Designing a minibinder against an ECF sigma factor

The target is an RNA polymerase sigma-70 factor, ECF subfamily, from a Clostridiales bacterium.

Target sequence: MFQAEIRRIEKLLYRIAWSYMGSNADVEDAVQDALIKAWEKRESLRDLKQFRPWMSRILTNQCKDLLRKRKKWNFCPLEEAAAQEANAPEPDAPVLEAVSKLKPELSLLITLHYVDGYSIQDLANTLGIPESTVKTRMRSARKQIGKALLVELEEEAE

Starting binder: MDNRFLIMTTVIQAIVNAEFPYKDKIRILEFLLKYAKNEEIKEMIIEFLELFEEKEKEEEEEKQ

Co-folded model of the target and the binder:
Amino acid sequence: MFQAEIRRIEKLLYRIAWSYMGSNADVEDAVQDALIKAWEKRESLRDLKQFRPWMSRILTNQCKDLLRKRKKWNFCPLEEAAAQEANAPEPDAPVLEAVSKLKPELSLLITLHYVDGYSIQDLANTLGIPESTVKTRMRSARKQIGKALLVELEEEAE
Amino acid sequence: MDNRFLIMTTVIQAIVNAEFPYKDKIRILEFLLKYAKNEEIKEMIIEFLELFEEKEKEEEEEKQ
Repeated sequence: MFQAEIRRIEKLLYRIAWSYMGSNADVEDAVQDALIKAWEKRESLRDLKQFRPWMSRILTNQCKDLLRKRKKWNFCPLEEAAAQEANAPEPDAPVLEAVSKLKPELSLLITLHYVDGYSIQDLANTLGIPESTVKTRMRSARKQIGKALLVELEEEAE
Repeated sequence: MDNRFLIMTTVIQAIVNAEFPYKDKIRILEFLLKYAKNEEIKEMIIEFLELFEEKEKEEEEEKQ
């Protein structure tokens, strides 16, 4: 039952982790840590219909904790940038850069809404924020993406 | 990971639903088409381009 439910939402879990983390290794760590914590807390889940928002909240909290620990330890930005450069840029680098400028909360919202069909209400419940905040963040995310891409295309045109 | 496909789909939908003039949406979608490798993504972009080009043309006619 628990493993079957995890398998059903596996893509959601990685989408959440990827919106917060900057590398495949960190994504895997965040998901694994969240799964361990979910297993420890599994008896607190009383309604299986709540599995997705319950698991999403656990993972989001783990991602935020991991990011907070990173900032607290203040690891070298140059060393992290060098690791990013070791991964060759993808052919769609301008698109990735536009999305990477978004706060993780914004990129997660637009992905879940437009790709996975989550309603505004589903997003609010999953993330623990008011629906009005979801709507405002969606509008801001769309505007930020459009502005970033207009800059990129103007730089290419010269 | 299939994040590149999801990112492109998300970005296209964000542009389609953003509050920008159709002219700007068309420019952005044409830019995105240069980087699309997936045929489904290309078809999606082309369909929106045709839609927004028609919408821009209708706006010009209404001004006449």

Every complex here is modeled, and every binding outcome is a prediction rather than a measurement.

The first mutant, A18Q, is predicted to be severely damaging. Binder Ala18 sits in a loop against target Arg142, and with glutamine there the binder cannot be placed reliably. The longer side chain probably lacks room, and the starting binder remains the working design.

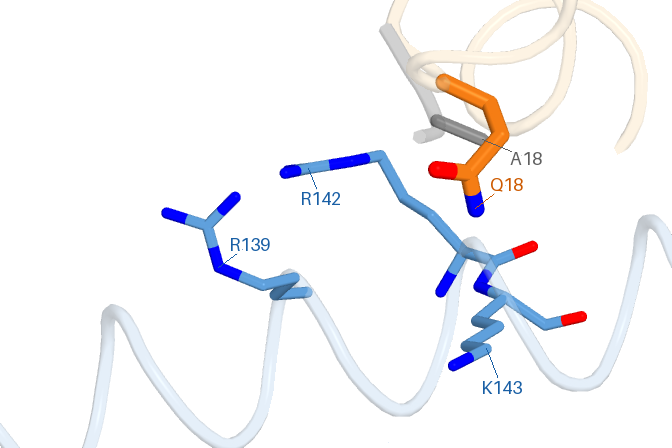
A18Q near target Arg139, Arg142 and Lys143, with the old side chain gray, the new one orange and target residues blue. Dashes in these pictures mark polar contacts in a single prediction; the text counts only contacts that most of the models share.

N3M/Q13Y/D24V/F31I is predicted to be damaging. In helix 2, binder Phe31 spans target Pro94, Glu152, Leu153 and Glu156, whereas isoleucine reaches only Leu153. Binder Tyr13 and Val24 keep the old partners, and Met3 finds target Trp18. Losing the broad ring is a plausible cause, though no edit is isolated.

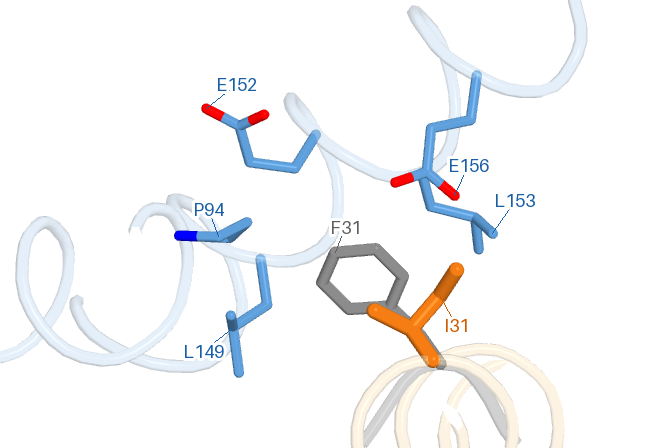
F31I among target Pro94, Leu149, Glu152, Leu153 and Glu156.

For A14Y, the prediction is severe damage. Binder Ala14, in helix 1, rests against target Arg142, and the tyrosine mutant has no dependable binding arrangement. The ring is likely too large for this space.

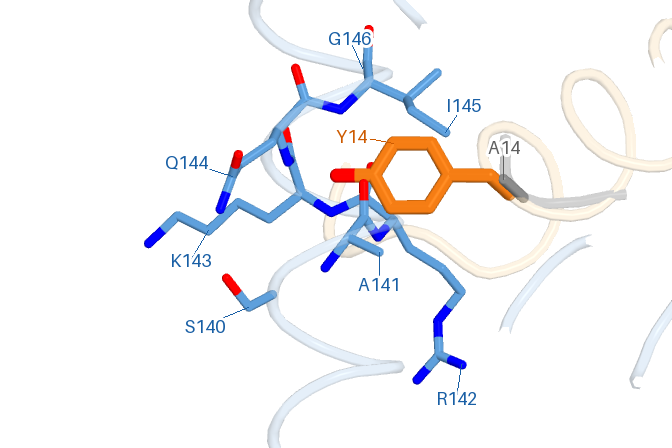
A14Y overlaid on the earlier pose, near target Arg142, Ile145 and Gly146.

A14V is predicted to be tolerated, with no clear gain, and is not kept. Valine extends the contact from target Arg142 to Ile110, Tyr114 and Ile145. Meanwhile binder Thr10 loses target Ile110 and binder Ile15 loses target Ile145, so the packing may simply be redistributed.

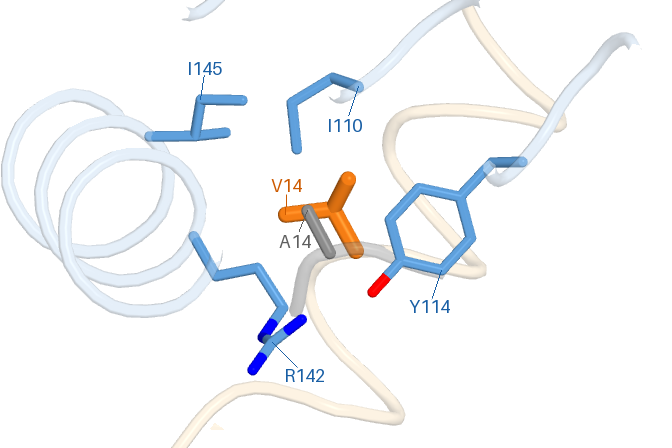
A14V among target Ile110, Tyr114, Arg142 and Ile145.

V11T comes out as damaging in the prediction. Both side chains meet target Val95 from helix 1, and neighboring binder residues even gain contacts, so the contacts do not explain the result. Burying a hydroxyl against a nonpolar surface may be the cost.

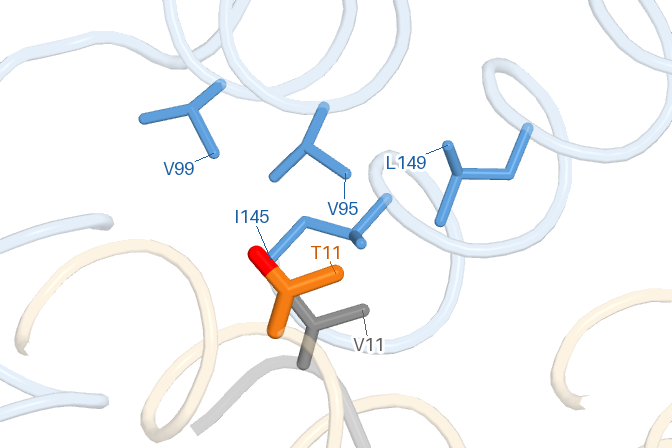
V11T near target Val95, Val99, Ile145 and Leu149.

N17E is predicted to be advantageous and enters the working design. Binder Asn17, at the end of helix 1, lies against target Tyr114 and has a backbone hydrogen bond with Arg142. Glutamate hydrogen-bonds to Tyr114 and forms a salt bridge with Arg142. A carboxylate suits both partners, apparently outweighing some packing lost by binder Thr10 and Ala14.

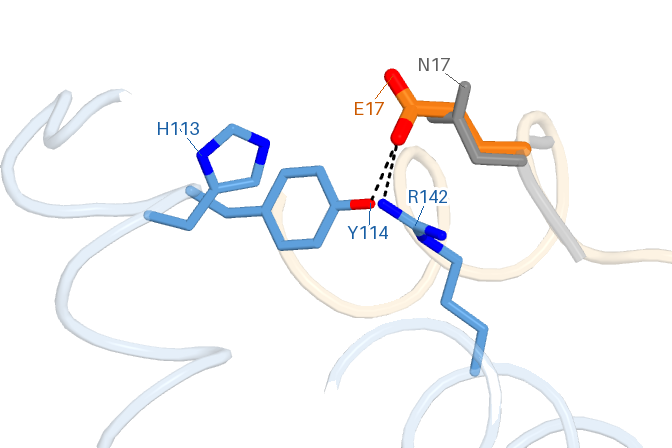
N17E beside target His113, Tyr114 and Arg142.

L6Q/Q13L/A14R/E17P is predicted to be highly damaging. These helix 1 positions previously met target Val115, Tyr114 and Arg142, but now no reliable complex emerges. Proline removes the carboxylate and may distort the helix, while arginine may crowd target Arg142 and be repelled by it. The effects cannot be separated.

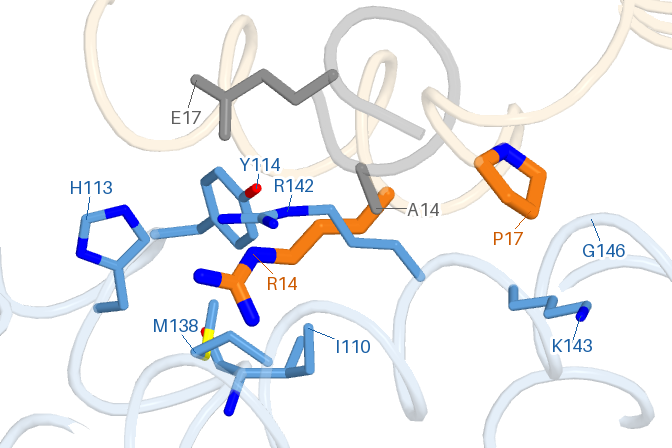
E17P and A14R overlaid on the earlier pose, near target Ile110, Tyr114 and Arg142.

R27K is tolerated, leaving predicted binding about level, and is not adopted. From helix 2, binder Arg27 leans on target Leu153 and pairs with Glu154, while lysine only grazes Leu153. That salt bridge seems to contribute little.

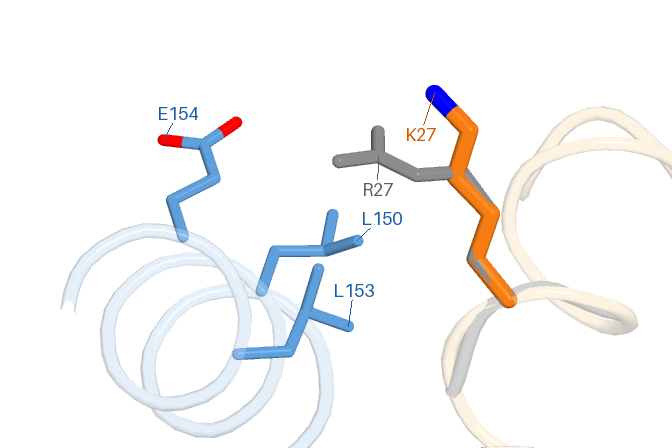
R27K near target Leu150, Leu153 and Glu154.

The mutant T10V/I15L/F20L/F31M is predicted to be damaging. Binder position 10 shifts from target Tyr114 to Ile110, and position 15 loses target Ile145 and Leu149. In the binder loop, Phe20 covers target Lys143, Gly146, Lys147 and Leu150, but leucine retains only Gly146. Binder Met31 also misses target Leu149. Thinner packing along this target helix is the likely problem.

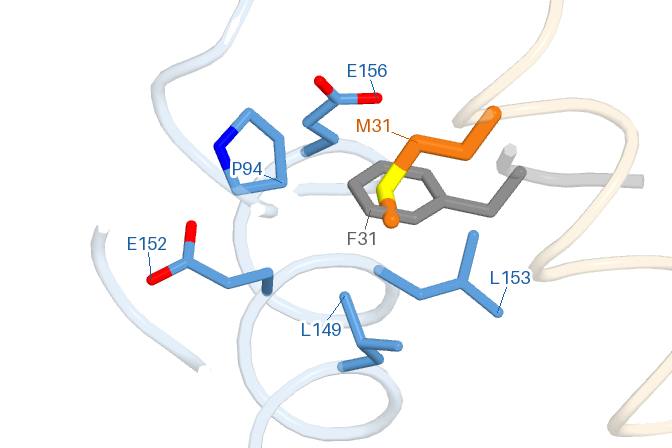
F31M among target Pro94, Leu149, Glu152, Leu153 and Glu156.

D2S/M8R/E19D/Y35R is predicted to be tolerated, and the working design stays as it is. Binder Tyr35, in helix 2, contacts target Pro91, Asp92 and Pro94 and hydrogen-bonds to Glu156. Arginine trades all this for a salt bridge with Glu156. Binder Arg8 only brushes target Val95, where methionine sat closely, and binder Ser2 and Asp19 have no lasting partner. Gains and losses may cancel.

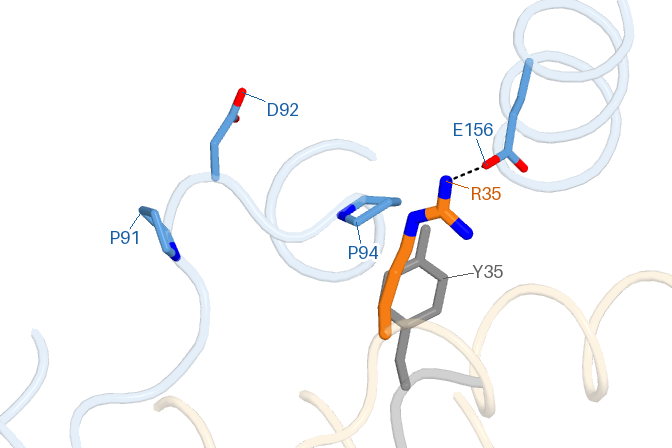
Y35R near target Pro91, Asp92, Pro94 and Glu156.

D2S/A14V/Y35R/M44L is predicted to be advantageous, and all four edits join N17E in the working design. Binder Val14 fits among target Ile110, Tyr114, Arg142 and Ile145, where alanine made only glancing contact. Binder Arg35 pairs with target Glu156 and retains Pro91, while binder positions 2 and 44 stay off the interface. Better filling and charge pairing may both help, but A14V alone was neutral earlier, and no single edit can take the credit.

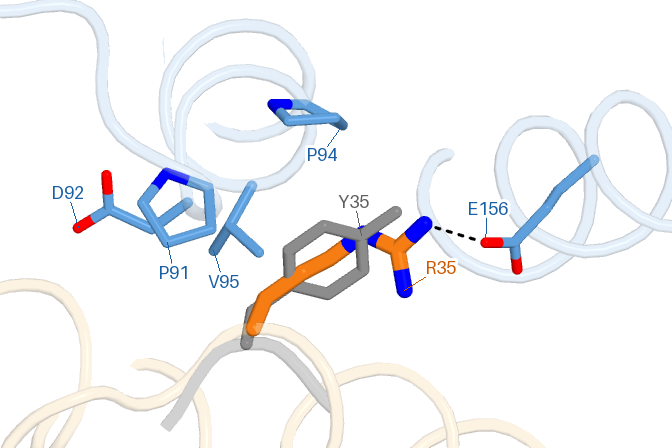
Y35R with target Pro91, Asp92, Pro94, Val95 and Glu156.

With I7V/Q13G/V14E/E17Q, the predicted damage is large, and the binder has no trustworthy placement. The old side chains met target Leu96 and the patch around Tyr114 and Arg142. Binder Glu14 would put charge in a largely nonpolar hollow, Gln17 cannot form a salt bridge, and Gly13 may loosen helix 1. Any of these could contribute.

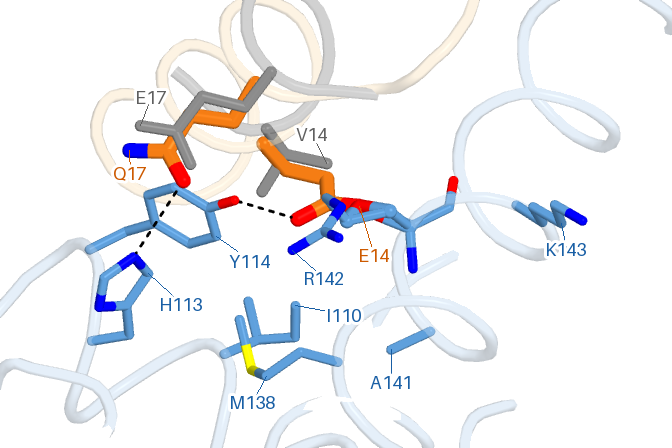
V14E and E17Q near target Ile110, Tyr114, Met138 and Arg142.

E47A is predicted to be tolerated and is not carried forward. Neither side chain engages the target from this helix 3 position, consistent with the lack of change.

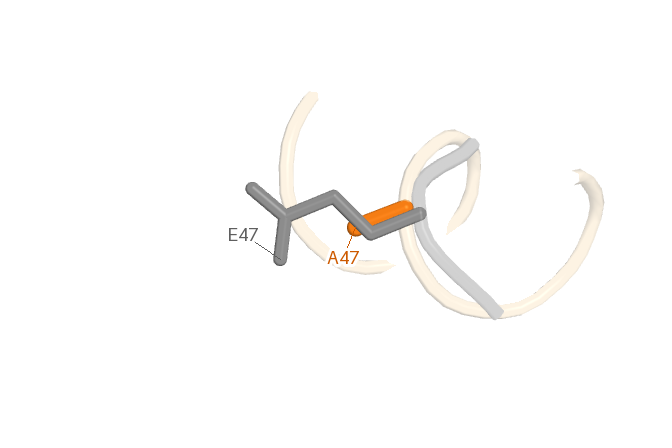
E47A, with no target residue close enough to draw.

Q13D makes no appreciable difference to predicted binding and is also left out. Aspartate keeps the helix 1 contact with target Tyr114 and adds a salt bridge to target Arg57. Binder Met1 gains contacts too, while Val11 loses target Val95. New contacts need not bring a net benefit.

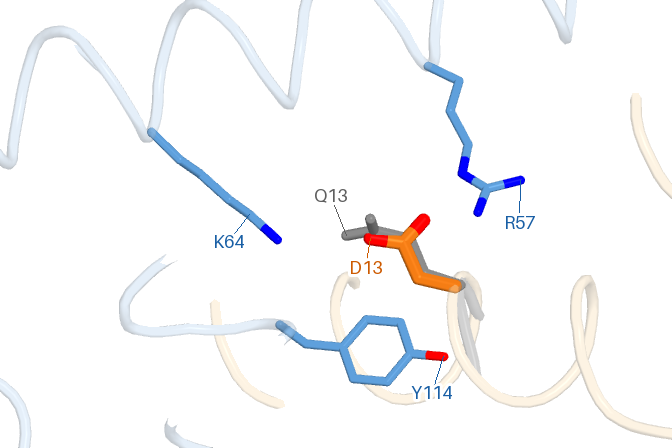
Q13D near target Arg57, Lys64 and Tyr114, with the old binder overlaid on the new pose.

R4W/T10M/E17L/I28M is predicted to be strongly damaging. Binder Trp4, early in helix 1, gives up the salt bridge to target Asp92. Binder Leu17 loses both the bridge to target Arg142 and the hydrogen bond to Tyr114, and binder Met28 loses target Leu149. Wider hydrophobic contact by binder Met10 apparently cannot compensate.

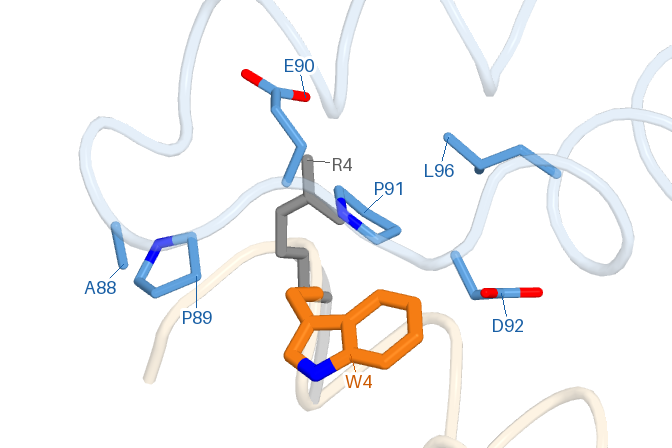
R4W near target Glu90, Pro91, Asp92 and Leu96.

For R4F/V14A/R27F/R35N, heavy damage is predicted. Replacing the arginines removes salt bridges to target Asp92, Glu154 and Glu156, and binder Ala14 scarcely reaches the hollow that valine filled. Losing so much positive charge opposite acidic residues probably matters, although the bridge to Glu154 looked dispensable in R27K.

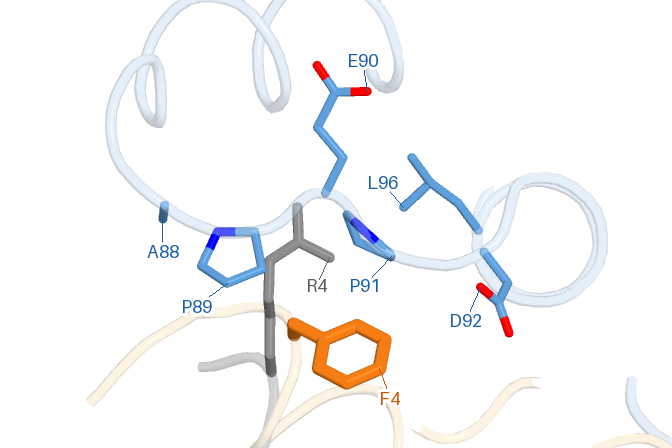
R4F beside target Glu90, Pro91, Asp92 and Leu96.

R4W alone is predicted to be damaging. Tryptophan lies against target Glu90, Pro91, Asp92 and Val95 but cannot reproduce arginine's salt bridge to Asp92, and binder Ile7, Val11 and Arg35 lose packing. This acidic target loop seems to prefer a positive partner. The drop is smaller than with R4W/T10M/E17L/I28M, suggesting that the other edits there added harm.

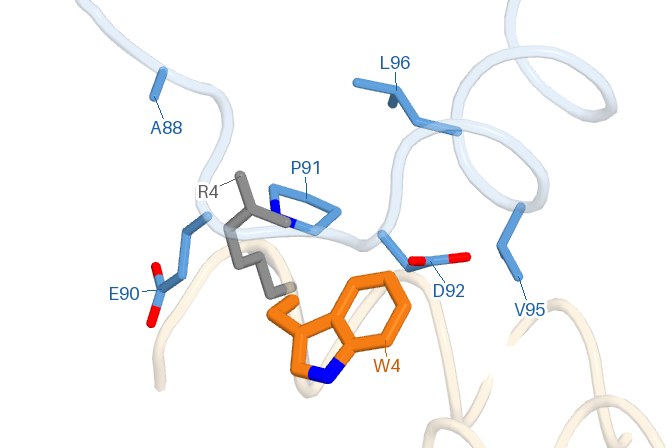
R4W among target Glu90, Pro91, Asp92, Val95 and Leu96.

On its own, F31M is damaging in the prediction. Methionine keeps target Leu153 and gains Leu149 but lets go of Pro94 and Glu152, and binder Val14, Arg27 and Leu32 also lose contacts. The rigid ring probably spans the two target helices better than a flexible chain does.

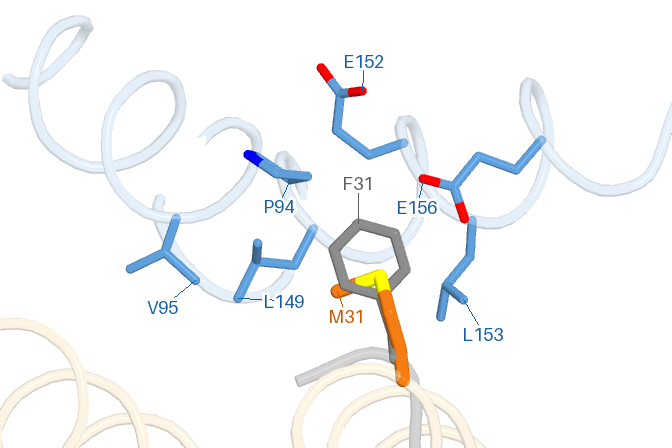
F31M near target Pro94, Val95, Leu149, Glu152 and Leu153.

The best design overall is D2S/A14V/N17E/Y35R/M44L, which is predicted to bind far better than the start and has a confidently modeled interface.

Final binder: MSNRFLIMTTVIQVIVEAEFPYKDKIRILEFLLKRAKNEEIKELIIEFLELFEEKEKEEEEEKQ

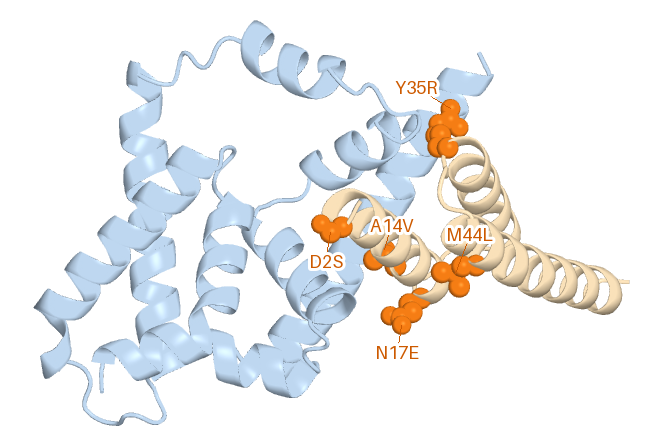
The whole final complex, with the target pale blue, the binder pale orange and side chains that differ from the start as orange spheres.

The predictions favor a hydrophobic binding face bordered by complementary charges. On binder helix 1, Ile7 and Val11 meet target Leu96 and Val95, and position 11 does better nonpolar. Position 14 suits a small nonpolar residue, alanine or valine, and position 18 prefers alanine to glutamine. Binder Ile15, Phe20 and Ile28 cover the target helix around Gly146, Leu149 and Leu150, though they were edited only in combinations. Phenylalanine is favored at position 31, between target Pro94 and Leu153.

Among the binder's charges, the best supported are Glu17, facing target Tyr114 and Arg142, and Arg4, facing target Asp92. Binder Arg35 is compatible with target Glu156, but its own benefit is unresolved, and positions 13, 27 and 47 accept the single edits tried. The predictions argue against bulk at positions 14 and 18, probably against charge at 14, and against trading the salt bridges at 4 and 17 for hydrophobic contact.